Client: What is the target, and where does the binder sit on it?

Consultant: It is thioredoxin from Pontimonas, possibly just one domain. The binder, a nanobody, is modelled against a largely helical patch and the strands beside it. Every structure and binding change here comes from a prediction model, not from measurement.

Client: Here is the target: MPVTITLIGKPGCHLCDDARAVIAEVADDALDVEFDEVSLDDNPLWSELYGELIPVVLVNGKELAHWRVDKKELSHAVNTALAEAS

And the starting nanobody: QVQLVESGGGPVEAGGSLRLSCAASGRGAGTYNMAWFRQAPGKEREFLSVLLWKYDISSIADSVKGRFTMSRDPAKITVYLQMNGLKPEDTAVYYCAADPRTINLYFMEPESYDDWGQGTQVTVSS

Predicted structure:
């Protein structure tokens, strides 16, 4: 099964743009990785709960980082998850 | 696994107030996120509120916003549901639930919670 990286953010969020760039670099270097982006604007309750925490980066649904994501940390989490899936 | 015990339910007249408590204990107590649901006779469990324990951030369902509020006491590892302006349609069994995930986009779904209390009955009479 592919490993899913999820970015939880919103439009107009420049920290989300930074996180998206890191995710793109990691996804380019790996096979069987999917990227899913979720906007807090889609659900007012999500905005209430997570609005001060975005961007949030999840790997297979588990929080890896919020606000900023380190490329090495993300690569490690993705590679670990890929190994567990095989 | 968290053990949850609700209390504070009972009969109340319409327009009245109640404060429900949910005390958490065991492995995960004081780290898990906590939520309130209710279930009226013949209906499915309805999401009321959730509190992100780590951040002390809560959200309240639109259906009860303005009347219900959620809070916590970290020293007692307890969450509260303050219910004001109670109506007969608020009659239900109220449940506390706990979730080990810090981020859970499905927090409104009962199926996403692993640990539940036994429930406490709230009965609102006219």
């Amino acid at each position: 099964m592919p490993v899913t990286i999820t970015l939880i953010g919103k439009p107009g969020c420049h920290l989300c743009d930074d996180a998206r760039a890191v995710i793109a670099e990691v996804a380019d270097d790996a096979l069987d990785v999917e990227f899913d982006e979720v906007s807090l604007d889609d659900n007012p309750l999500w905005s209430e709960l997570y609005g001060e925490l975005i961007p949030v980066v999840l790997v297979n649904g588990k929080e890896l980082a919020h606000w900023r994501v380190d490329k090495k940390e993300l690569s490690h989490a993705v590679n670990t998850a890929l190994a567990e899936a095989s | 696994q968290v053990q949850l015990v609700e209390s504070g339910g009972g009969p109340v007249e319409a327009g009245g107030s109640l404060r429900l408590s949910c005390a958490a204990s065991g492995r995960g107590a004081g780290t898990y996120n906590m939520a309130w649901f209710r279930q009226a006779p013949g209906k499915e469990r309805e999401f009321l509120s959730v509190l992100l324990w780590k951040y002390d951030i809560s959200s309240i369902a639109d259906s009860v916003k303005g009347r219900f509020t959620m809070s916590r006491d970290p020293a007692k590892i307890t969450v509260y549901l303050q219910m004001n302006g109670l109506k007969p349609e608020d009659t239900a069994v109220y449940y506390c639930a706990a979730d080990p995930r810090t981020i859970n986009l499905y927090f409104m779904e009962p199926e996403s919670y692993d640990d539940w209390g036994q429930g406490t009955q709230v009965t609102v009479s006219s």

How do they meet?

Consultant: Numbering runs sequentially along each chain, not by an antibody scheme. The binder's CDR2 lies against target E48, L49, Y50 and L53. In CDR3, I103, L105 and F107 cover a hydrophobic stretch including target I8, L45, W46, Y50 and V56.

Client: What do Y55F in CDR2 and F107V in CDR3 do?

Consultant: Predicted affinity holds steady, so the start remains the running best. F55 keeps target L53 and adds H66. The small V107 retains L49 but gives up L45, W46 and Y50, suggesting that the ring at 107 is dispensable.

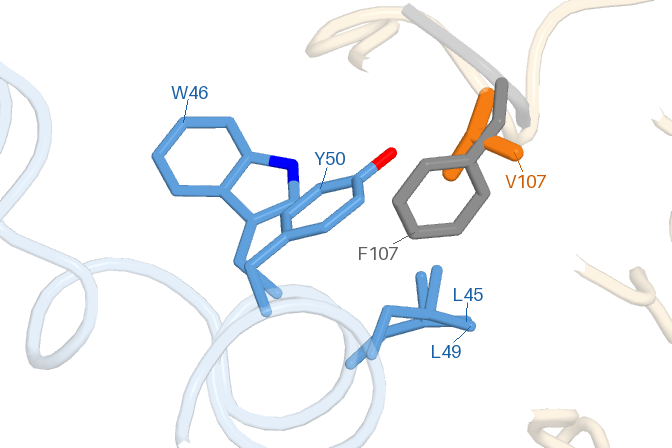
F107V beside target L45, W46, L49 and Y50, with the old side chain gray, the new one orange and target residues blue. Throughout, dashed lines are the polar contacts of just the one model drawn; the text counts only contacts that most of the models share.

Client: And I57N in CDR2 with M108F in CDR3?

Consultant: That design comes out level in the prediction and is not kept. N57 trades hydrophobic contact with target L49 for a hydrogen bond to its backbone. M108 rests against target L45, whereas F108 only grazes that area.

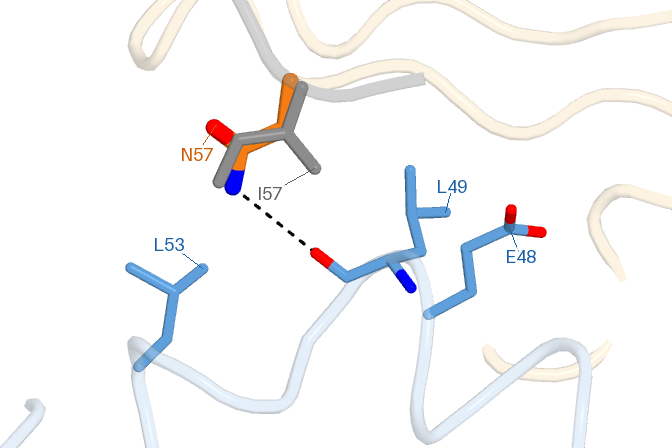
I57N with target E48, L49 and L53.

Client: What about S58I, in CDR2?

Consultant: Predicted binding is essentially unchanged, and the swap is dropped. Serine only skims target L49, and isoleucine only skims E48 and L49, so the added bulk seems to find little to grip.

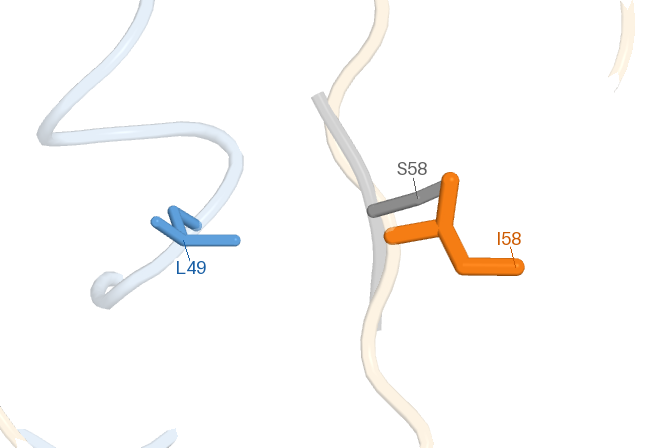
S58I near target L49.

Client: How do I103D and L105V fare in CDR3?

Consultant: Predicted affinity falls sharply. In the running best, I103 touches target Y50, V56, L58 and E63, while L105 nestles among I8, V38, W46 and Y50. The variant cannot be placed reliably, but a charge and a shorter side chain plausibly suit this greasy surface poorly.

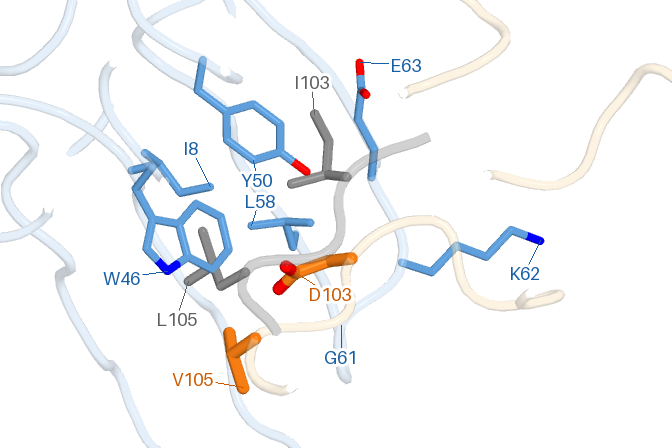
I103D and L105V with target I8, W46, Y50, L58 and E63.

Client: And I103L with L105F?

Consultant: They come out behind in the prediction. L103 keeps target Y50 and V56 but loses L58 and E63. F105 reaches the same residues as leucine, without its backbone hydrogen bond to target W46. Both are hydrophobic, so shape probably matters too.

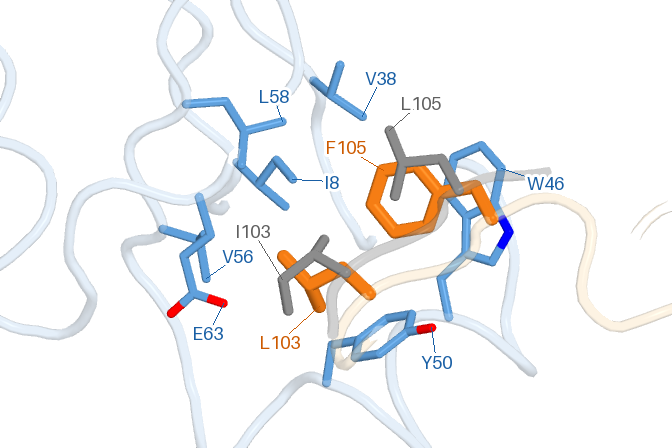
I103L and L105F among target I8, V38, W46, Y50 and V56.

Client: What happens with Y55R and N104T?

Consultant: The pair is predicted to impair binding. Originally Y55 leans on target L53, and N104, in CDR3, makes a backbone hydrogen bond with Y50. The variant's placement is too uncertain to show what replaces these, or which swap is responsible.

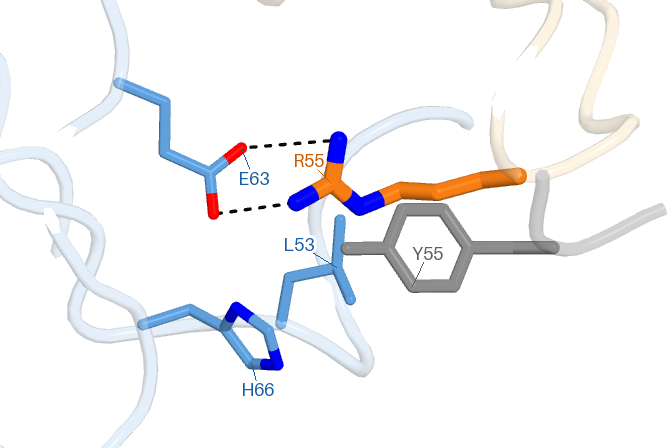
Y55R with target L53, E63 and H66.

Client: How about N104L with F107L?

Consultant: Predicted affinity falls. L104 loses the backbone bond with target Y50, and L107 only brushes L49 and Y50. Binder Y55 gains a hydrogen bond to target E63, apparently too little compensation. Since a smaller residue at 107 is tolerated in another design, 104 is the likelier cause.

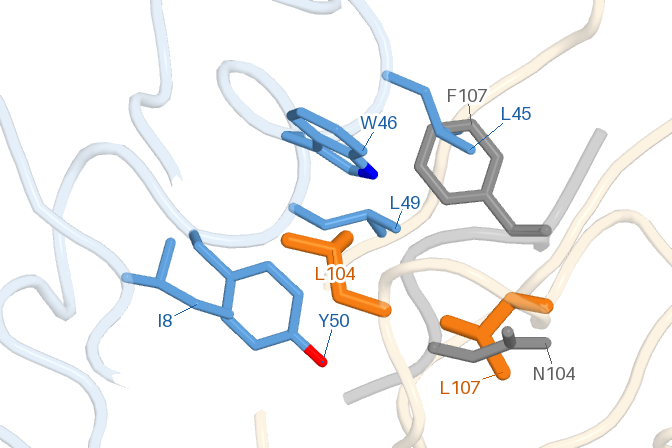
F107L and N104L with target L45, W46, L49 and Y50.

Client: What of I103N with L105I?

Consultant: This design comes out far behind in the prediction, with no dependable binding geometry. Asparagine brings a polar amide to where I103 meets target Y50 and V56, and isoleucine branches closer to the backbone than L105 does. Either could spoil the fit.

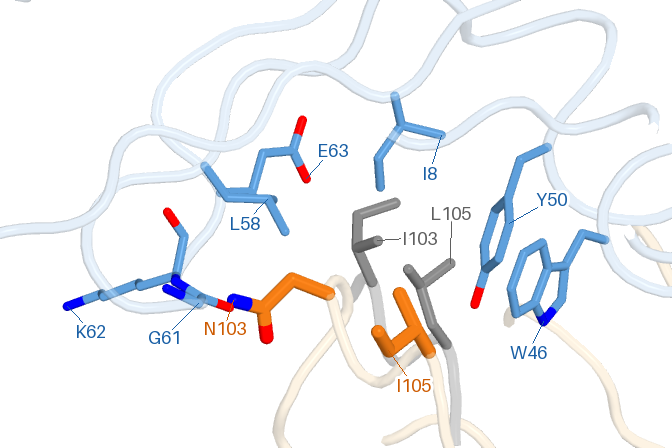
I103N and L105I, laid onto the earlier design's pose, with target I8, W46, Y50 and L58.

Client: And S59R in CDR2 with F107W?

Consultant: They are predicted to impair binding. R59 replaces serine's hydrogen bond to target E48 with a salt bridge, but loses L49, and the binder's framework K65 loses its own bridge to E48. W107 touches the same residues as phenylalanine. Binder K54 gains a bridge to target E63, so the contacts explain the decline only partly.

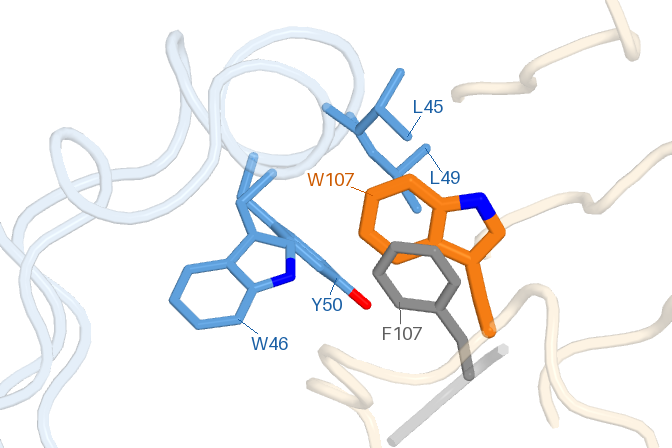
F107W against target L45, W46, L49 and Y50.

Client: What does L105N do alone?

Consultant: Predicted affinity falls steeply, and the model cannot settle on a placement. This swap isolates position 105. Asparagine is near leucine in size but polar, so the likely cost is the lost hydrophobic contact around target W46 and Y50.

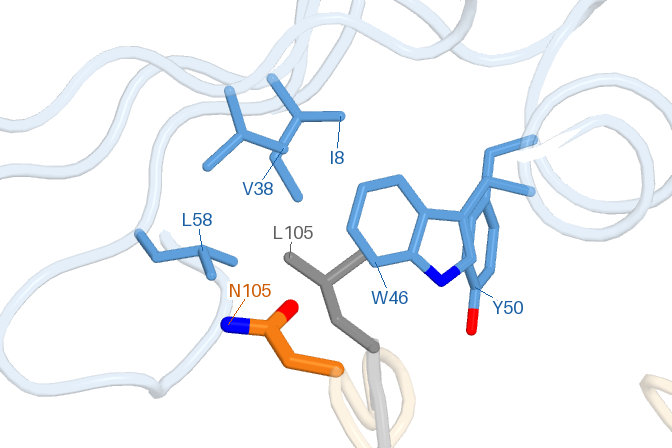
L105N, laid onto the earlier design's pose, with target I8, V38, W46, Y50 and L58.

Client: How do P100D and F107P do in CDR3?

Consultant: They come out about even in the prediction, leaving the start as the running best. Neither residue at 100 has a lasting target contact. P107 keeps only target L45, while binder Y55 gains a hydrogen bond to E63 and binder I57 reaches L53. Again the ring at 107 looks optional.

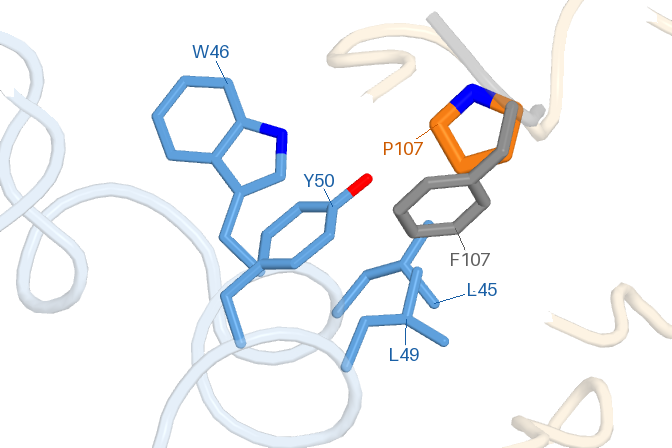
F107P with target L45, W46, L49 and Y50.

Client: What about L52V and I57W in CDR2?

Consultant: That design comes out behind in the prediction. The shorter V52 keeps target L49 but loses Y50, while W57 spreads from L49 onto E52 and L53. The lost reach at 52 or the bulk at 57 may outweigh that extra coverage.

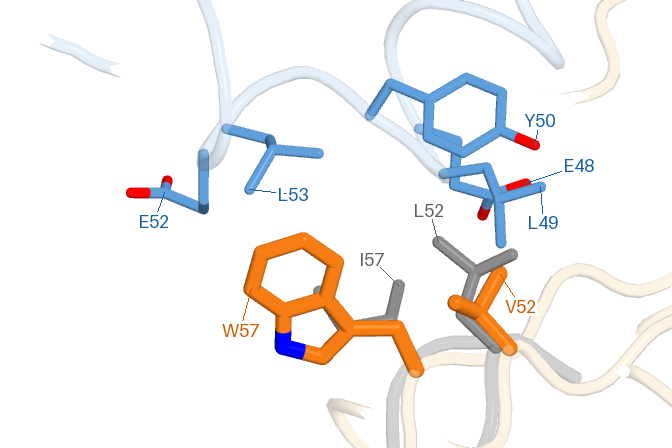
I57W and L52V with target E48, L49, Y50, E52 and L53.

Client: And M34R in CDR1 with Y55N?

Consultant: Predicted affinity rises, making this the running best. Position 34 has no stable target contact either way, and N55 only grazes target E52 and L53, where tyrosine lies firmly on L53. Elsewhere, binder T102 gains a hydrogen bond to target E63 and I103 reaches I8, while binder S59 and K65 lose their bonds to E48. The binder may be settling differently, but neither swap can be credited alone.

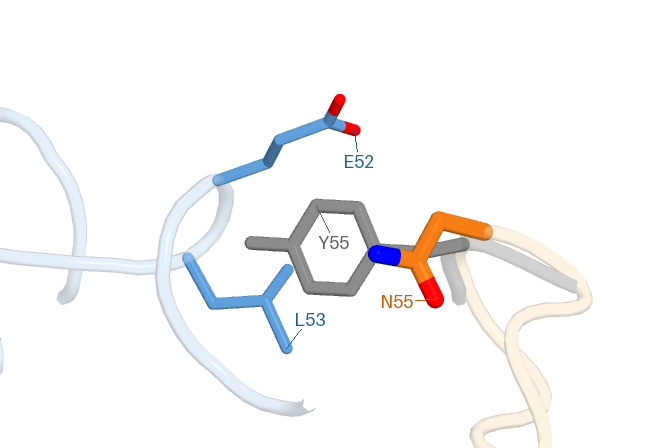
Y55N, with the old binder laid onto the new pose, near target E52 and L53.

Client: What does I57R do on that background?

Consultant: It is predicted to improve binding and joins the running best. In place of isoleucine's contact with target L49, arginine forms a salt bridge with E52, and binder K54 gains contact with L53. A long, positive side chain appears to suit this acidic edge.

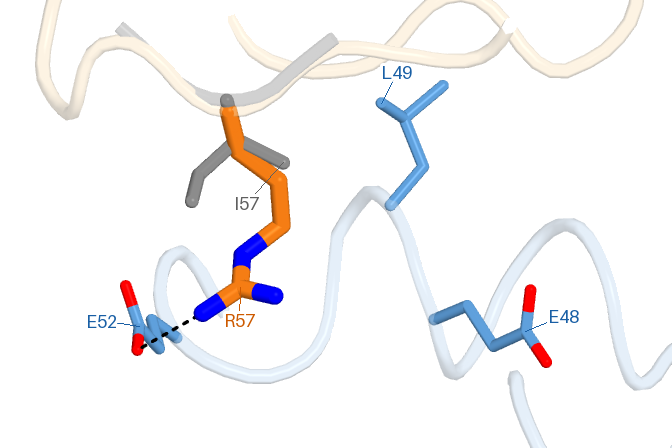
I57R with target E48, L49 and E52.

Client: How about K54E in CDR2 with T102E in CDR3?

Consultant: Predicted affinity falls a long way. K54 lies against target L53 and H66, but E54 has no lasting contact. T102 touches target L53, V56 and H66 and hydrogen bonds to E63, whereas E102 puts a negative charge near E63, probably repelling it. The binder's bonds to target E48 return without rescuing the design.

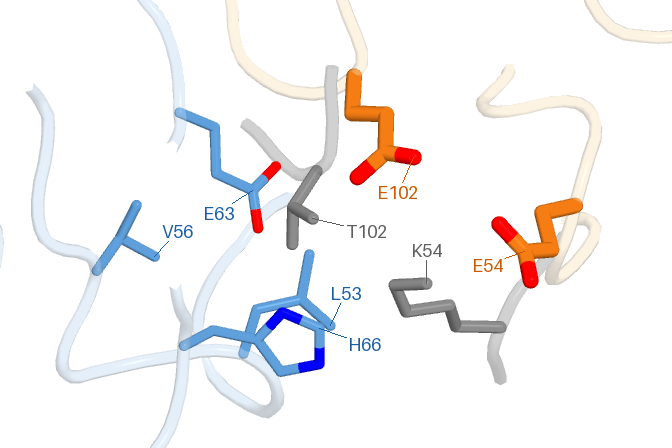
T102E and K54E with target L53, V56, E63 and H66.

Client: And K54E with R101P in CDR3?

Consultant: That pair comes out far behind in the prediction. E54 again leaves target L53 and H66, and P101 loses arginine's faint contact with E63. Binder T102 also loses target L53, V56 and its backbone bond with E63, perhaps because proline reshapes the loop. K54E is suspect in both designs, though neither isolates it.

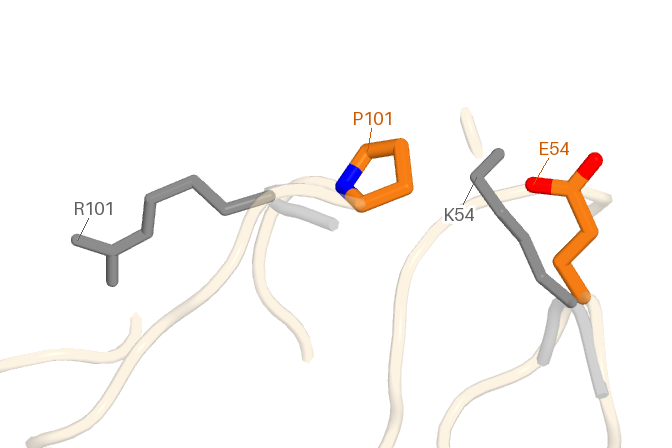
K54E and R101P, with the old binder laid onto the new pose and no target residue near enough to draw.

Client: What do L52I and S59M do in CDR2?

Consultant: They come out ahead in the prediction, and both enter the running best. I52 keeps leucine's contacts with target L49 and Y50, while M59 extends from L49 to L45. Binder N55 gains a hydrogen bond to the backbone of L49, and F107 trades target Y50 for L45. Fuller cover of the helix's leucines is a plausible reason.

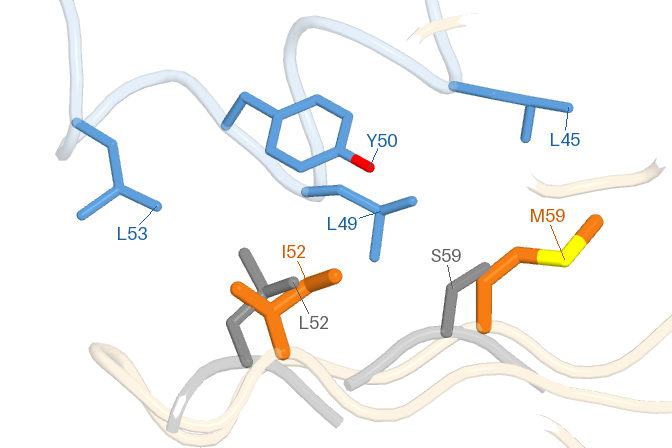
L52I and S59M with target L45, L49, Y50 and L53.

Client: And I103L with L105D?

Consultant: They are predicted to impair binding severely, and no trustworthy placement emerges. In the running best, I103 meets target I8, Y50 and V56, and L105 meets W46 and Y50. Burying aspartate against those rings would be costly, consistent with L105N, though I103L may contribute.

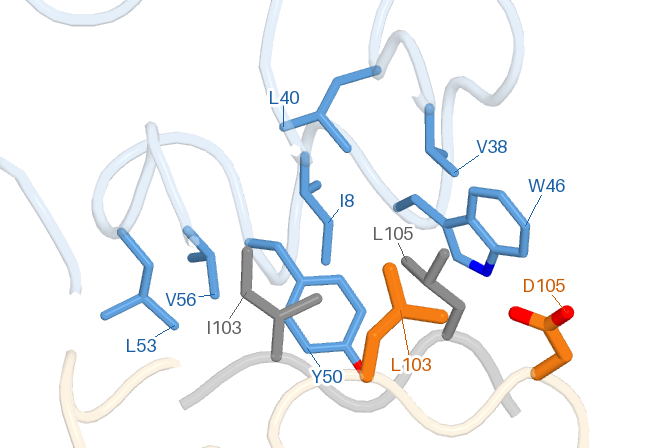
I103L and L105D with target I8, V38, W46, Y50 and V56.

Client: Which design is best overall?

Consultant: The one carrying M34R, L52I, Y55N, I57R and S59M. It comes out far ahead of the start in the prediction, with a confidently modelled interface.

Its sequence is: QVQLVESGGGPVEAGGSLRLSCAASGRGAGTYNRAWFRQAPGKEREFLSVLIWKNDRSMIADSVKGRFTMSRDPAKITVYLQMNGLKPEDTAVYYCAADPRTINLYFMEPESYDDWGQGTQVTVSS

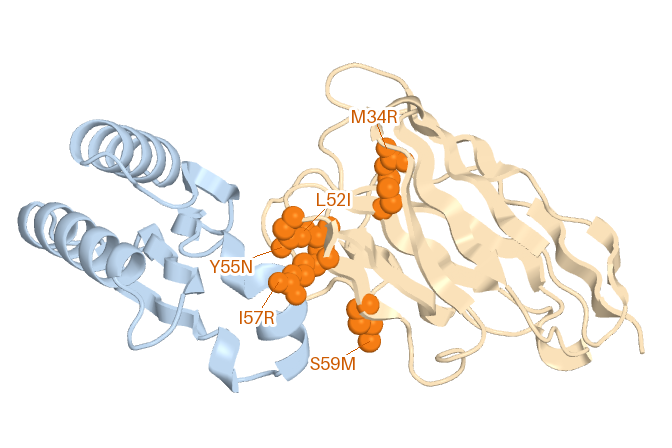
The whole final complex, with the target pale blue, the binder pale orange and the side chains that differ from the start as orange spheres.

Client: So what does this target want from a binder?

Consultant: The predictions favor a hydrophobic CDR3 anchor: I103 against target I8, Y50 and V56, and L105 against W46 and Y50, with N104 between them bonding to Y50 through the backbone. The evidence is firmest for 105. Position 107 appears more forgiving.

In CDR2, they favor hydrophobic side chains at 52 and 59 over target L45, L49 and Y50, and arginine at 57 facing E52. The best design also has N55 hydrogen bonding to target E52 and the L49 backbone, K54 against L53 and H66, and the small, polar T102 bonding to E63. Bonds to target E48 seem expendable.

The predictions argue against polar or charged residues at 105, and probably 103. Less certainly, since those swaps come in pairs, they also disfavor reshaping the anchor, replacing N104, proline at 101, and acidic side chains at 54 or 102.